Biochemist: Our target is an ACB domain-containing protein from the leotiomyceta, a group of fungi, and the sequence may be just one domain of it. ACB domains are best known for binding acyl-CoA. The binder is an antibody Fv, a heavy-chain and a light-chain variable domain, with residues numbered sequentially along each chain.
Target sequence: MVTQSEAFKKAAEESKQLTSKPSNEDLLEIYALYKIGTGEDVEKAPAPGGKAKLKAWQKAVDDGITVEQAQEKYVAKVEEMKTTYGFDANKQPEAVGQE
Starting binder, the first parent sequence: VH: EVQLVESGAEVKKPGASVKVSCKASGYTFTSDHMHWVRQAPGQRLEWMGWIHLNNGIIKYSQKFQDRVTITRDTSASTAYMELSSLRSEDTAIYYCARADISVKKKKGDYKVVRTWYWGQGTLVTVSS VL: QSALTQPASVSGSPGQSITISCTGTSSDIGSGYRVSWFQQHPGKAPKLMLYDVSNRPSGVSSRFSGSKSGNTASLTISGLQAEDEADYYCSSVSYKRPAVFGGGTKLTVL

The predicted pose of the binder on its target:
Amino acid sequence: MVTQSEAFKKAAEESKQLTSKPSNEDLLEIYALYKIGTGEDVEKAPAPGGKAKLKAWQKAVDDGITVEQAQEKYVAKVEEMKTTYGFDANKQPEAVGQE
Amino acid sequence: EVQLVESGAEVKKPGASVKVSCKASGYTFTSDHMHWVRQAPGQRLEWMGWIHLNNGIIKYSQKFQDRVTITRDTSASTAYMELSSLRSEDTAIYYCARADISVKKKKGDYKVVRTWYWGQGTLVTVSS
Amino acid sequence: QSALTQPASVSGSPGQSITISCTGTSSDIGSGYRVSWFQQHPGKAPKLMLYDVSNRPSGVSSRFSGSKSGNTASLTISGLQAEDEADYYCSSVSYKRPAVFGGGTKLTVL
């Protein structure tokens, strides 16, 4: 079981409150960082709905990104995406980068 | 260390265009947005737009969207702002500014640290 | 769209504390995100003094502090010094605009 930092949990909530749709590249990046940051094992992944998601996840694992690094990078990336795509704390969450 | 160096001062006539460059050097961890902000004499800072240097996404201020073009050359680490149909009220100092985000571990959690790096400013004078 | 409202000027004597206000709306300052303060000396680019309401960047004196209540953010400078004489700008972010600036406040140290 992986302990998630409070900043990581907050970033996960905020990633659902972006006001425009992120690029596929950014969605793949936060997907991979989220999966590693939650401690999920890419070798035990169910059949993914998308080849690109598995590829992005596997690449981040192969690059040696640890659970702690993934949580840190996820926080930073979501903060950057709030600038790129806009953010509204009052917005009803949408599913992004966690599917 | 991040440094932003802008192109030199310009004198233009009404109706002309000006293109200001902003060359970035150094190292950043997370943020890739380059902002353009101007300041007319005695006036507030006025945001014109930004460009995401890696993916090219651009956001323009509604005020300037019909006259401003922001571009980048990733191989040269340079952003450009071109303002067309110049008027005397466009006389201002034009700044590029980069807002960076980093994350540091603190007391068992992560803290977002923000920095802003500003170019030295480019004086554009529009004389009739 | 709408600018953030700052007083045009404030003054104080060396050693005093002063506060500069920055009033916005519920969609920028009132939403509680990313209030920044910049110091600008004549002929110089702005310098970041505070971010996210109250956080000081490395190298900024603890004499500079920040707070927020409702739609108003505040910069407080304690122990005023001559070099604090400058223009001060607040900025914020809304969900539709990446930066909204105040009109600036000229601080005079008497």
């Amino acid at each position: 079981m992986v302990t998630q930092s409070e900043a990581f949990k907050k970033a996960a909530e905020e990633s659902k409150q972006l006001t425009s749709k992120p690029s596929n590249e950014d969605l793949l990046e936060i997907y991979a960082l989220y999966k590693i940051g939650t401690g999920e094992d890419v070798e035990k992944a169910p059949a993914p709905g998308g080849k690109a998601k598995l590829k992005a996840w596997q690449k981040a694992v192969d690059d040696g990104i640890t659970v702690e690094q993934a949580q840190e990078k996820y926080v930073a990336k979501v903060e950057e995406m709030k600038t790129t795509y806009g953010f509204d704390a009052n917005k009803q969450p949408e599913a992004v980068g966690q599917e | 260390e991040v440094q932003l160096v802008e192109s030199g001062a310009e004198v233009k006539k009404p109706g002309a265009s000006v293109k200001v460059s902003c060359k970035a050097s150094g190292y950043t961890f997370t943020s890739d947005h380059m902002h353009w902000v101007r300041q007319a004499p005695g006036q507030r800072l006025e945001w014109m737009g930004w460009i995401h240097l890696n993916n090219g996404i651009i956001k323009y201020s509604q005020k300037f969207q019909d006259r401003v073009t922001i571009t980048r050359d990733t191989s040269a680490s340079t952003a450009y702002m071109e303002l067309s149909s110049l008027r005397s009220e466009d006389t201002a100092i034009y700044y590029c500014a980069r807002a960076d985000i980093s994350v540091k571990k603190k007391k068992g959690d992560y803290k977002v640290v923000r920095t802003w790096y500003w170019g030295q400013g480019t004086l554009v004078t529009v004389s009739s | 769209q709408s600018a953030l409202t700052q007083p045009a000027s404030v003054s104080g004597s060396p050693g005093q504390s002063i506060t500069i206000s920055c009033t916005g709306t519920s969609s920028d300052i009132g939403s509680g995100y990313r209030v920044s303060w910049f110091q600008q000396h004549p002929g110089k680019a702005p310098k970041l003094m505070l971010y996210d309401v109250s956080n000081r960047p490395s190298g900024v004196s603890s004499r500079f502090s920040g707070s927020k209540s409702g739609n108003t953010a505040s910069l407080t400078i304690s122990g005023l010094q001559a070099e604090d004489e400058a223009d001060y700008y607040c900025s914020s972010v809304s969900y539709k605009r990446p930066a909204v600036f105040g009109g600036g406040t000229k601080l005079t140290v008497l």
Where does the antibody sit?

Structural biologist: Mostly on a helical face of the target running from Glu68 to Tyr85, with Ser5, Glu6 and Ala7 at one edge and Thr19 and Gly86 to Asp88 at another. That face is rich in glutamate: Glu68, Glu72, Glu79 and Glu80. The heavy-chain does most of the work. Its Lys105 and Arg114 form salt bridges with Glu68 and Glu79, while Val103 rests against Glu72, Val75 and Ala76. Everything we discuss, structures and outcomes alike, is computed and not measured, so whether any of these antibodies really binds is unknown.

Biochemist: Take glutamate in place of heavy-chain Ala99, in the third CDR loop. Ala99 has no steady contact with the target. Would this variant be predicted to bind weaker than the parent sequence, or stronger?

Structural biologist: Stronger, most likely, so it becomes the parent sequence. Glu99 has no steady target contact either. Elsewhere, heavy-chain Trp50 now also reaches target Thr83, and heavy-chain Asp32 comes close to Glu80, a pairing of like charges that should not help. The contacts don't really explain the predicted gain.

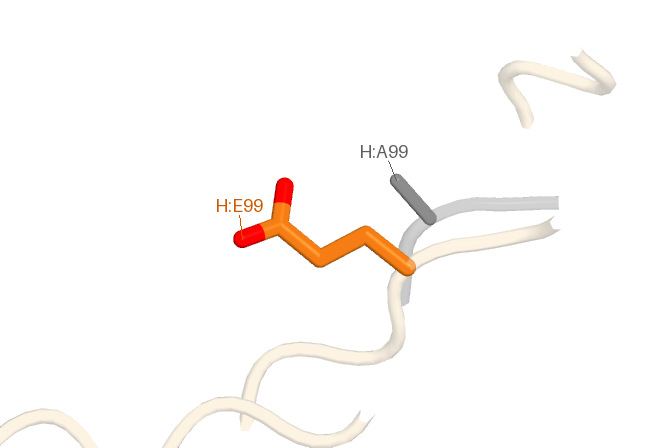
Heavy-chain glutamate in place of Ala99, with the old side chain gray and the new one orange; no target residue is close enough to be drawn. Throughout, dashed lines are the polar contacts of just the one model drawn; only those that persist from model to model count as bonds in the text.

Biochemist: Next, four mutations together: heavy-chain tyrosine in place of Trp50, phenylalanine in place of Ile57 and proline in place of Ile101, plus light-chain tryptophan in place of Tyr33. Trp50 lies against target Thr83 and Thr84, Ile57 grazes Thr84 and Tyr85, Ile101 sits on Glu79, and Tyr33 meets Phe87. Does the set tend to improve or spoil predicted binding?

Structural biologist: It tends to spoil it, by a large margin, and the parent sequence stays. The model can't settle on a dependable placement, so there are no new contacts to interpret. All four contact residues change at once, and the prediction can't say which change matters most.

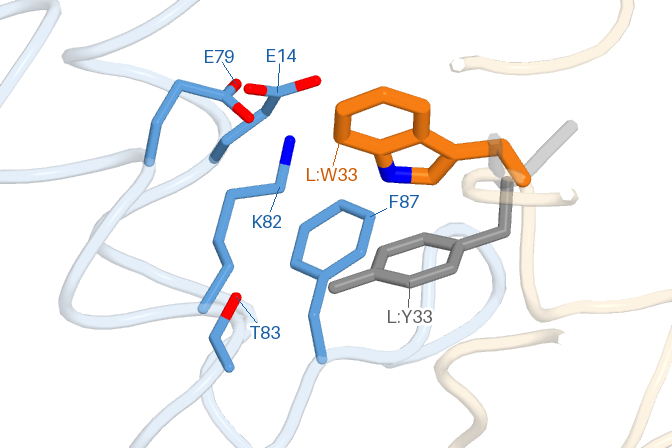
Light-chain tryptophan in place of Tyr33, near target residues Glu14, Glu79, Lys82, Thr83 and Phe87.

Biochemist: Another set of four: heavy-chain serine in place of Asp32 and asparagine in place of His33, with light-chain glycine in place of Ser31 and asparagine in place of Tyr33. Asp32 is near Glu80, a like charge. His33 contacts Glu80, Thr83 and Thr84 and hydrogen-bonds to Thr84. Ser31 grazes Ala89, and Tyr33 covers Phe87. Is predicted binding lower or higher?

Structural biologist: Much lower, so the parent sequence is unchanged. Asn33 on the heavy-chain only brushes Thr83, while Ser32 and light-chain Asn33 have no steady contact. The light-chain does gain backbone hydrogen bonds, from Gly31 to Ala89 and from Gly30 to Asn90, but they don't make up for the losses. The shorter heavy-chain Asn33 may be part of the problem, though four changes came together.

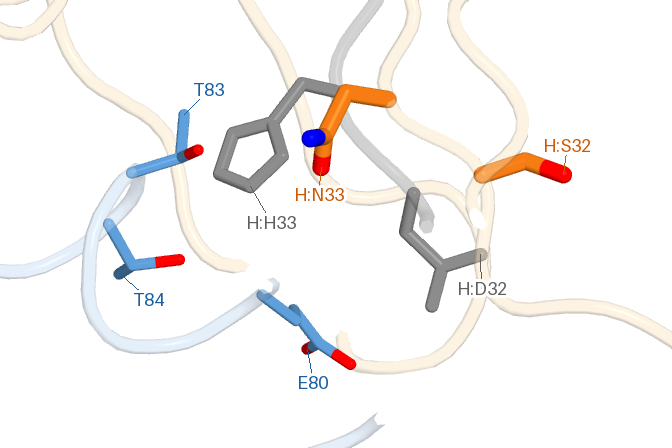
Heavy-chain asparagine in place of His33 and serine in place of Asp32, near target Glu80, Thr83 and Thr84.

Biochemist: What happens to predicted affinity when heavy-chain arginine replaces Ile57 and asparagine replaces Asp109? Ile57 grazes Thr84 and Tyr85. Asp109 touches Ser5 and Glu6, and its side chain hydrogen-bonds to the backbone of Glu6 and Ala7.

Structural biologist: Affinity is predicted to fall sharply, and the parent sequence stays. Arg57 does find Tyr85, but Asn109 keeps no steady contact with the target. Losing the aspartate's charge and its hydrogen bonds is a plausible cause, although the arginine can't be cleared.

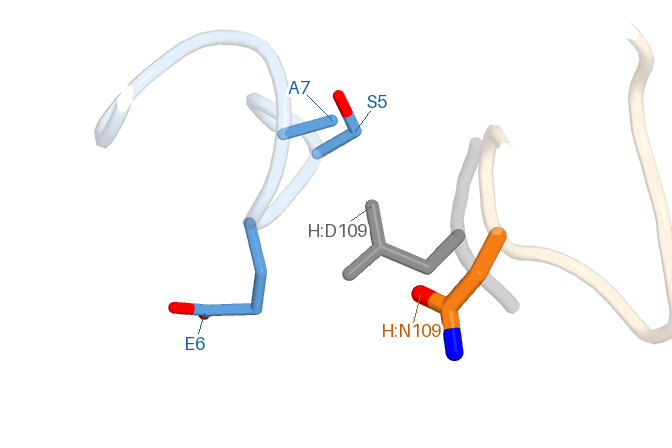
Heavy-chain asparagine in place of Asp109, near target Ser5, Glu6 and Ala7.

Biochemist: Now a single mutation, lysine in place of heavy-chain Val103, which nestles against Glu72, Val75 and Ala76. Is the variant expected to bind weaker or stronger?

Structural biologist: Far weaker, most likely, so we keep the parent sequence. The predicted complex loses its definition, and Lys103 can't be assigned contacts. One might expect lysine to welcome Glu72, but Val75 and Ala76 are nonpolar, and a long charged chain probably suits them poorly.

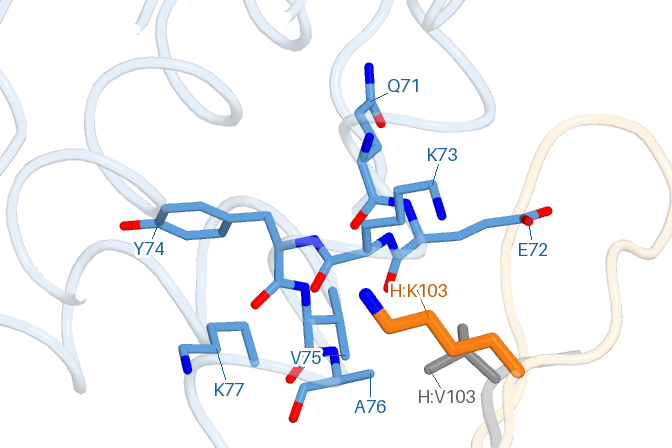
Heavy-chain lysine in place of Val103, laid onto the earlier design's pose, near target Glu72, Val75 and Ala76.

Biochemist: And phenylalanine in place of light-chain Tyr95, which rests on Thr19 and Asp88? Does losing that hydroxyl improve or spoil the predicted binding?

Structural biologist: It seems to do neither, so the parent sequence carries on. Phe95 lightly touches Thr19, Phe87 and Asp88, staying in the same neighborhood. The aromatic ring is probably enough here, with the hydroxyl adding little.

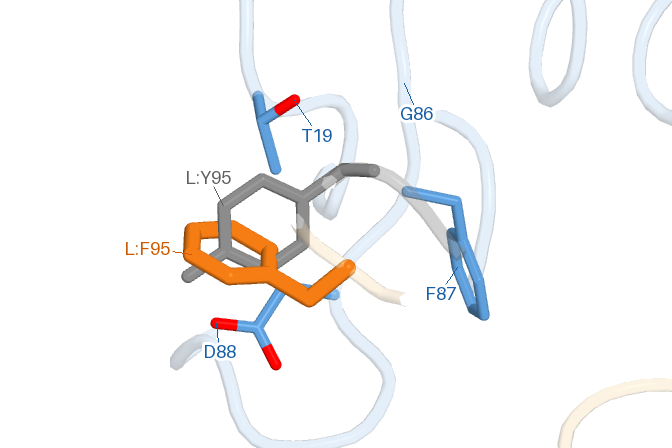
Light-chain phenylalanine in place of Tyr95, near target Thr19, Gly86, Phe87 and Asp88.

Biochemist: Four heavy-chain mutations this time: tyrosine in place of Trp50, phenylalanine in place of His52, tyrosine in place of Val103 and phenylalanine in place of Tyr110. Trp50 covers Thr83 and Thr84, His52 hydrogen-bonds to Glu80, Val103 meets Glu72, Val75 and Ala76, and Tyr110 lies over Ser5, Gln71 and Glu72. Is predicted binding higher or lower?

Structural biologist: Much lower, and the parent sequence remains. No reliable arrangement emerges for the complex. Phenylalanine can't replace the hydrogen bond from His52, and tyrosine is far bulkier than Val103, so either could contribute, but the set doesn't separate them.

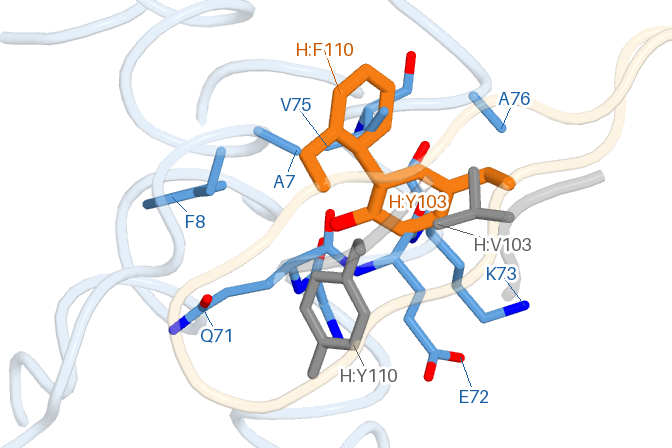
Heavy-chain phenylalanine in place of Tyr110 and tyrosine in place of Val103, laid onto the earlier design's pose, near target Gln71, Glu72, Val75 and Ala76.

Biochemist: What happens to predicted affinity with heavy-chain isoleucine in place of His52, lysine in place of Ile101 and tyrosine in place of Asp109, plus light-chain serine in place of Tyr95? His52 hydrogen-bonds to Glu80, Ile101 sits on Glu79, Asp109 holds Ser5, Glu6 and Ala7, and Tyr95 rests on Thr19 and Asp88.

Structural biologist: It is predicted to drop steeply, so the parent sequence holds. Again the model gives no trustworthy placement. Isoleucine and tyrosine both remove polar or charged groups that had hydrogen-bonding partners, which probably hurts, but the blame can't be divided among four changes.

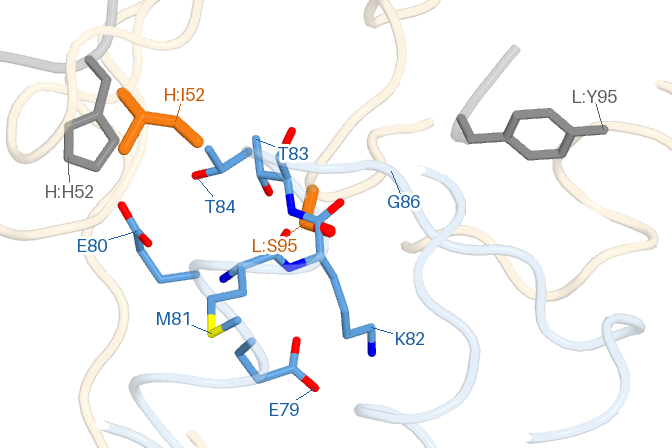
Light-chain serine in place of Tyr95 and heavy-chain isoleucine in place of His52, laid onto the earlier design's pose, near target Glu80, Thr84 and Gly86.

Biochemist: Let's look at heavy-chain His33 alone, with proline in its place. His33 touches Glu80, Thr83 and Thr84 and hydrogen-bonds to Thr84. Weaker or stronger, by prediction?

Structural biologist: Weaker, most likely, and by a lot; the parent sequence stays. The predicted interface becomes too uncertain to read. Proline's side chain can't form a hydrogen bond, so the link to Thr84 has no replacement.

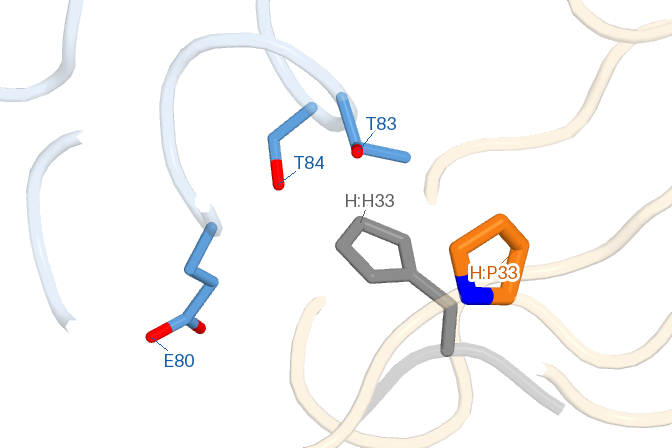
Heavy-chain proline in place of His33, near target Glu80, Thr83 and Thr84.

Biochemist: Tyrosine in place of the same His33 would keep an aromatic ring and a polar group. Does it tend to improve or spoil predicted binding?

Structural biologist: It tends to spoil it, again by a large margin, and we keep the parent sequence. The model loses confidence in how the chains meet. Tyrosine is larger than histidine, so it may simply not fit among Glu80, Thr83 and Thr84.

Biochemist: How about two heavy-chain threonines, in place of Trp50 and Val103? Trp50 covers Thr83 and Thr84, and Val103 sits against Glu72, Val75 and Ala76. Is predicted binding higher or lower?

Structural biologist: Far lower, so the parent sequence is kept. There is no dependable pose to describe. Threonine is much smaller than tryptophan and more polar than valine, so both contacts probably suffer, in proportions we can't tell.

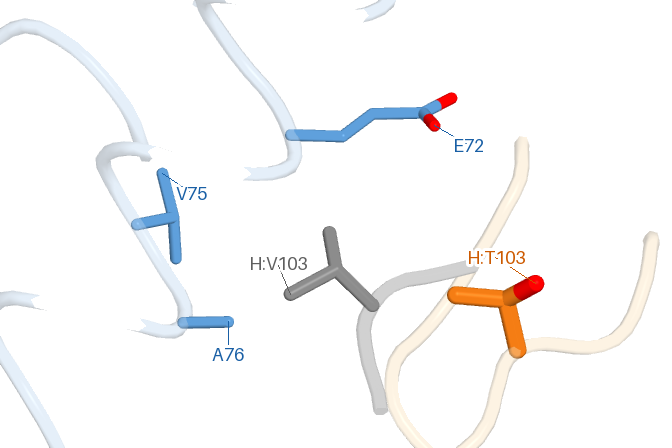
Heavy-chain threonine in place of Val103, laid onto the earlier design's pose, near target Glu72, Val75 and Ala76.

Biochemist: Keep threonine in place of heavy-chain Trp50, but pair it with isoleucine in place of heavy-chain Val112, which leans on Glu79. Trp50 still starts out on Thr83 and Thr84. What happens to predicted affinity?

Structural biologist: It falls heavily, by prediction, and the parent sequence is unchanged. The placement is unreliable once more. Isoleucine is a mild change from valine, so the loss of tryptophan's bulk looks the likelier culprit, but that is only an inference.

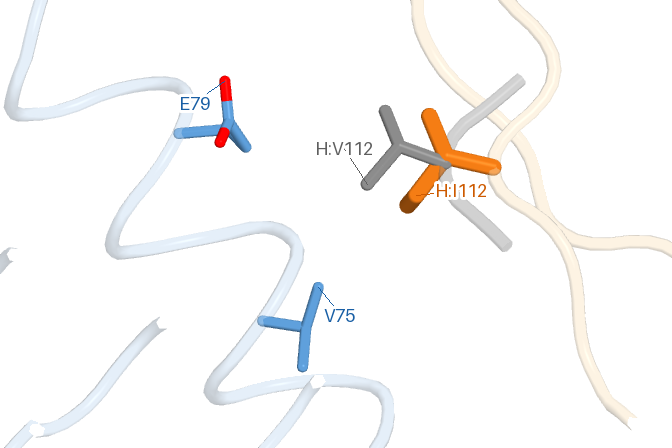
Heavy-chain isoleucine in place of Val112, laid onto the earlier design's pose, near target Val75 and Glu79.

Biochemist: Back to heavy-chain His33, now with asparagine as the only mutation. The histidine contacts Glu80, Thr83 and Thr84, with its hydrogen bond to Thr84. Is this variant expected to bind weaker or stronger?

Structural biologist: Much weaker, most likely, so the parent sequence stays. The model can't place the complex with confidence. Asparagine is polar but smaller than histidine, so polarity alone doesn't seem to be enough. This also shows that the mutation is predicted to be damaging without the companions it had earlier.

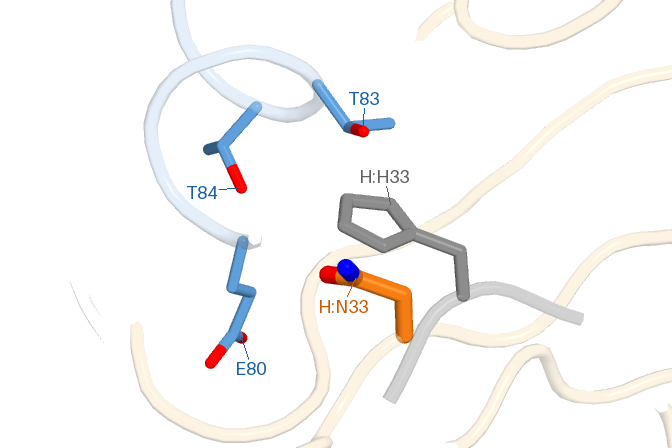
Heavy-chain asparagine in place of His33, near target Glu80, Thr83 and Thr84.

Biochemist: Now phenylalanine in place of heavy-chain Tyr110, together with tyrosine in place of light-chain Ala99. Tyr110 lies over Ser5, Gln71 and Glu72; Ala99 has no steady contact. Does the pair tend to improve or spoil predicted binding?

Structural biologist: It tends to improve it, and this variant becomes the parent sequence. Phe110 keeps all three of the old contacts, so the hydroxyl appears dispensable. Light-chain Tyr99 has no steady target contact. Around them, heavy-chain His52 and Ile57 settle on Thr84, Arg114 lies closer along Glu79, and Asp32 is no longer near Glu80, though His33 loses some contact with Thr84. We can't say which mutation brings the gain.

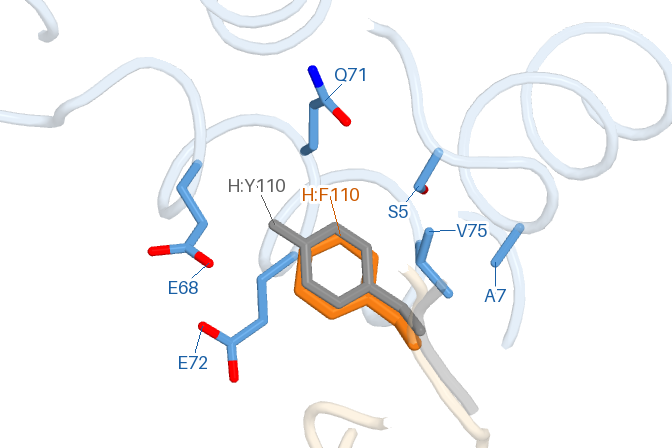
Heavy-chain phenylalanine in place of Tyr110, near target Ser5, Glu68, Gln71 and Glu72.

Biochemist: On that parent sequence, four mutations: heavy-chain histidine in place of Asn54 and asparagine in place of Thr115, with light-chain serine in place of Gly32 and threonine in place of Ser94. None of the old residues has a steady target contact. Is predicted binding higher or lower?

Structural biologist: Higher, so these four are carried forward in a new parent sequence. His54 now hydrogen-bonds to Glu25, while the other three new residues make no steady contact. Heavy-chain His33 regains Thr84 and light-chain Tyr95 reaches Gly86, but His52 and Ile57 let go of Thr84. The new polar link to Glu25 is the most visible candidate for the gain, without being proven as its source.

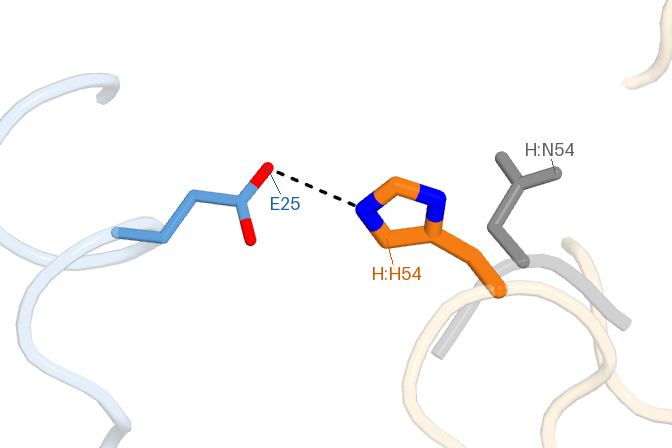
Heavy-chain histidine in place of Asn54, near target Glu25.

Biochemist: What happens to predicted affinity when serine replaces heavy-chain Asn55, which lightly touches Thr84 and Tyr85?

Structural biologist: It holds about steady, so the parent sequence stays. Ser55 has no steady contact, and heavy-chain His33 loses its contact with Glu80. Asn55's light touch probably contributes little.

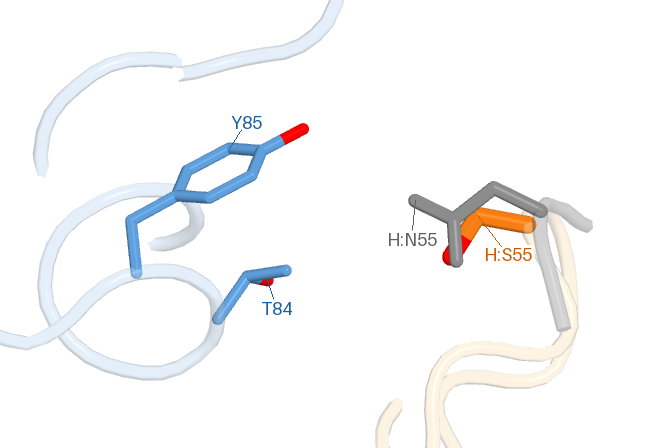
Heavy-chain serine in place of Asn55, near target Thr84 and Tyr85.

Biochemist: Two heavy-chain leucines next, in place of Trp50 and Ile57. Trp50 covers Thr83 and Thr84, and Ile57 sits on Tyr85. Would the variant be predicted to bind weaker or stronger?

Structural biologist: Weaker, most likely, and the parent sequence is retained. Leu50 just grazes Thr83. Leu57 does well, touching Thr84 and Tyr85, while His52 gains Thr84 and heavy-chain Lys59 hydrogen-bonds to the backbone of Thr83. Those gains evidently don't compensate, and the smaller side chain at position 50 is the likely weak point.

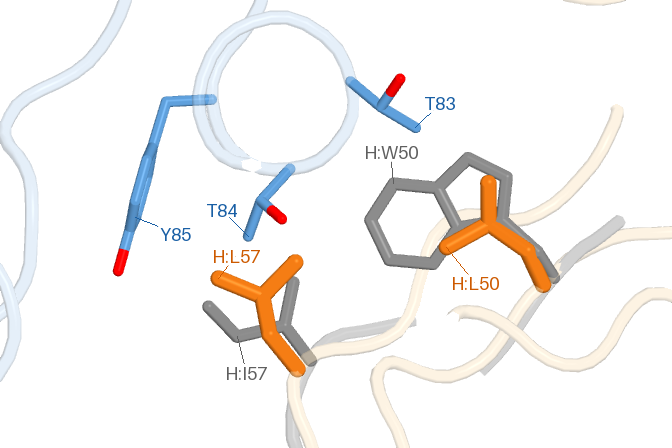
Heavy-chain leucines in place of Ile57 and Trp50, near target Thr83, Thr84 and Tyr85.

Biochemist: And serine in place of heavy-chain Asn55 again, this time with glycine in place of heavy-chain Asp100? Asn55 brushes Thr84 and Tyr85; Asp100 has no steady contact. Improve or spoil, by prediction?

Structural biologist: Seems to do neither, so the parent sequence stands. Neither new residue makes a steady contact. Ile57 gains Thr84, but His33 loses its contacts with Glu80 and Thr84, and light-chain Tyr95 lets go of Gly86. The contacts alone would suggest a loss, so they don't fully explain the even result.

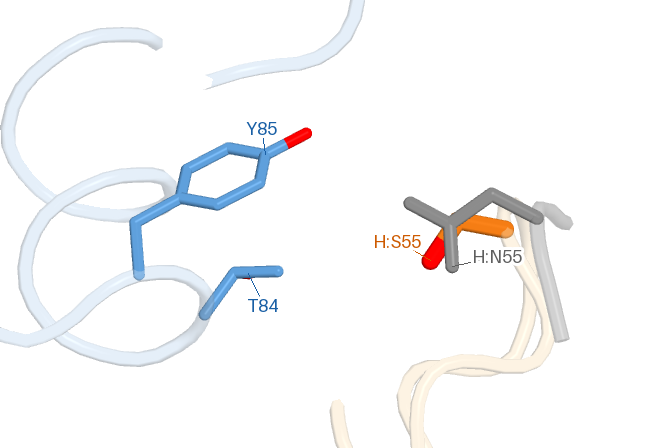
Heavy-chain serine in place of Asn55, near target Thr84 and Tyr85.

Biochemist: So which sequence is the overall best?

Structural biologist: The parent sequence we end with, last updated when histidine replaced heavy-chain Asn54 alongside its three companions. It is predicted to bind far better than the starting antibody.
Final binder: VH: EVQLVESGAEVKKPGASVKVSCKASGYTFTSDHMHWVRQAPGQRLEWMGWIHLHNGIIKYSQKFQDRVTITRDTSASTAYMELSSLRSEDTAIYYCAREDISVKKKKGDFKVVRNWYWGQGTLVTVSS VL: QSALTQPASVSGSPGQSITISCTGTSSDIGSSYRVSWFQQHPGKAPKLMLYDVSNRPSGVSSRFSGSKSGNTASLTISGLQAEDEADYYCSSVTYKRPYVFGGGTKLTVL

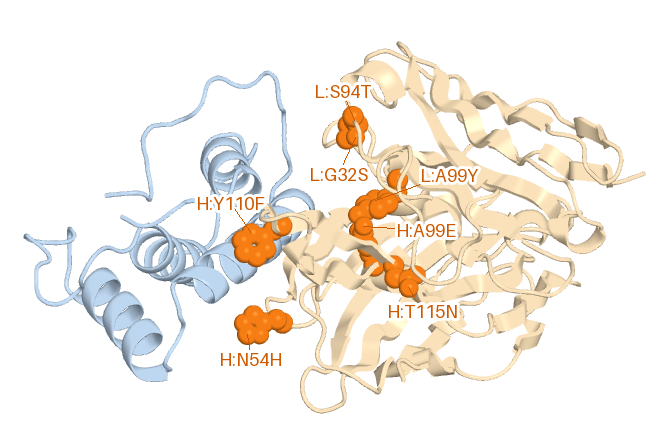
The whole final complex, with the target pale blue, the binder pale orange and the side chains that differ from the start shown as orange spheres.

Biochemist: What, then, does this target want from a binder?

Structural biologist: The predictions favor a heavy-chain that matches an acidic helical face piece by piece. Position 33 wants histidine, beside Glu80, Thr83 and Thr84: proline, tyrosine and asparagine are each predicted to be very costly on their own. Position 103 wants a compact nonpolar residue such as valine against Val75 and Ala76. Lysine alone is predicted to ruin it, and tyrosine and threonine fared badly in company.

Position 50 favors tryptophan over Thr83 and Thr84. Tyrosine, threonine and leucine all came out behind, though never tested alone. Position 109 favors aspartate, which holds the edge at Ser5, Glu6 and Ala7, with the same caveat about companions. His52, hydrogen-bonded to Glu80, also looks worth keeping on similarly mixed evidence.

Aromatic rings suit heavy-chain position 110 and light-chain position 95, and neither seems to need its hydroxyl. Histidine at heavy-chain position 54 may help by reaching Glu25. Lys105 and Arg114 pair with Glu68 and Glu79; they were never varied, but opposite charge makes sense there.

Biochemist: And what should a designer avoid?

Structural biologist: Changing several of those contact residues at once, putting a charge at position 103, or trimming position 50. Heavy-chain Asn55 looks like a freer place to explore. And some predicted gains, such as glutamate at heavy-chain position 99, come without a contact to explain them, so they are better treated as observations than as rules.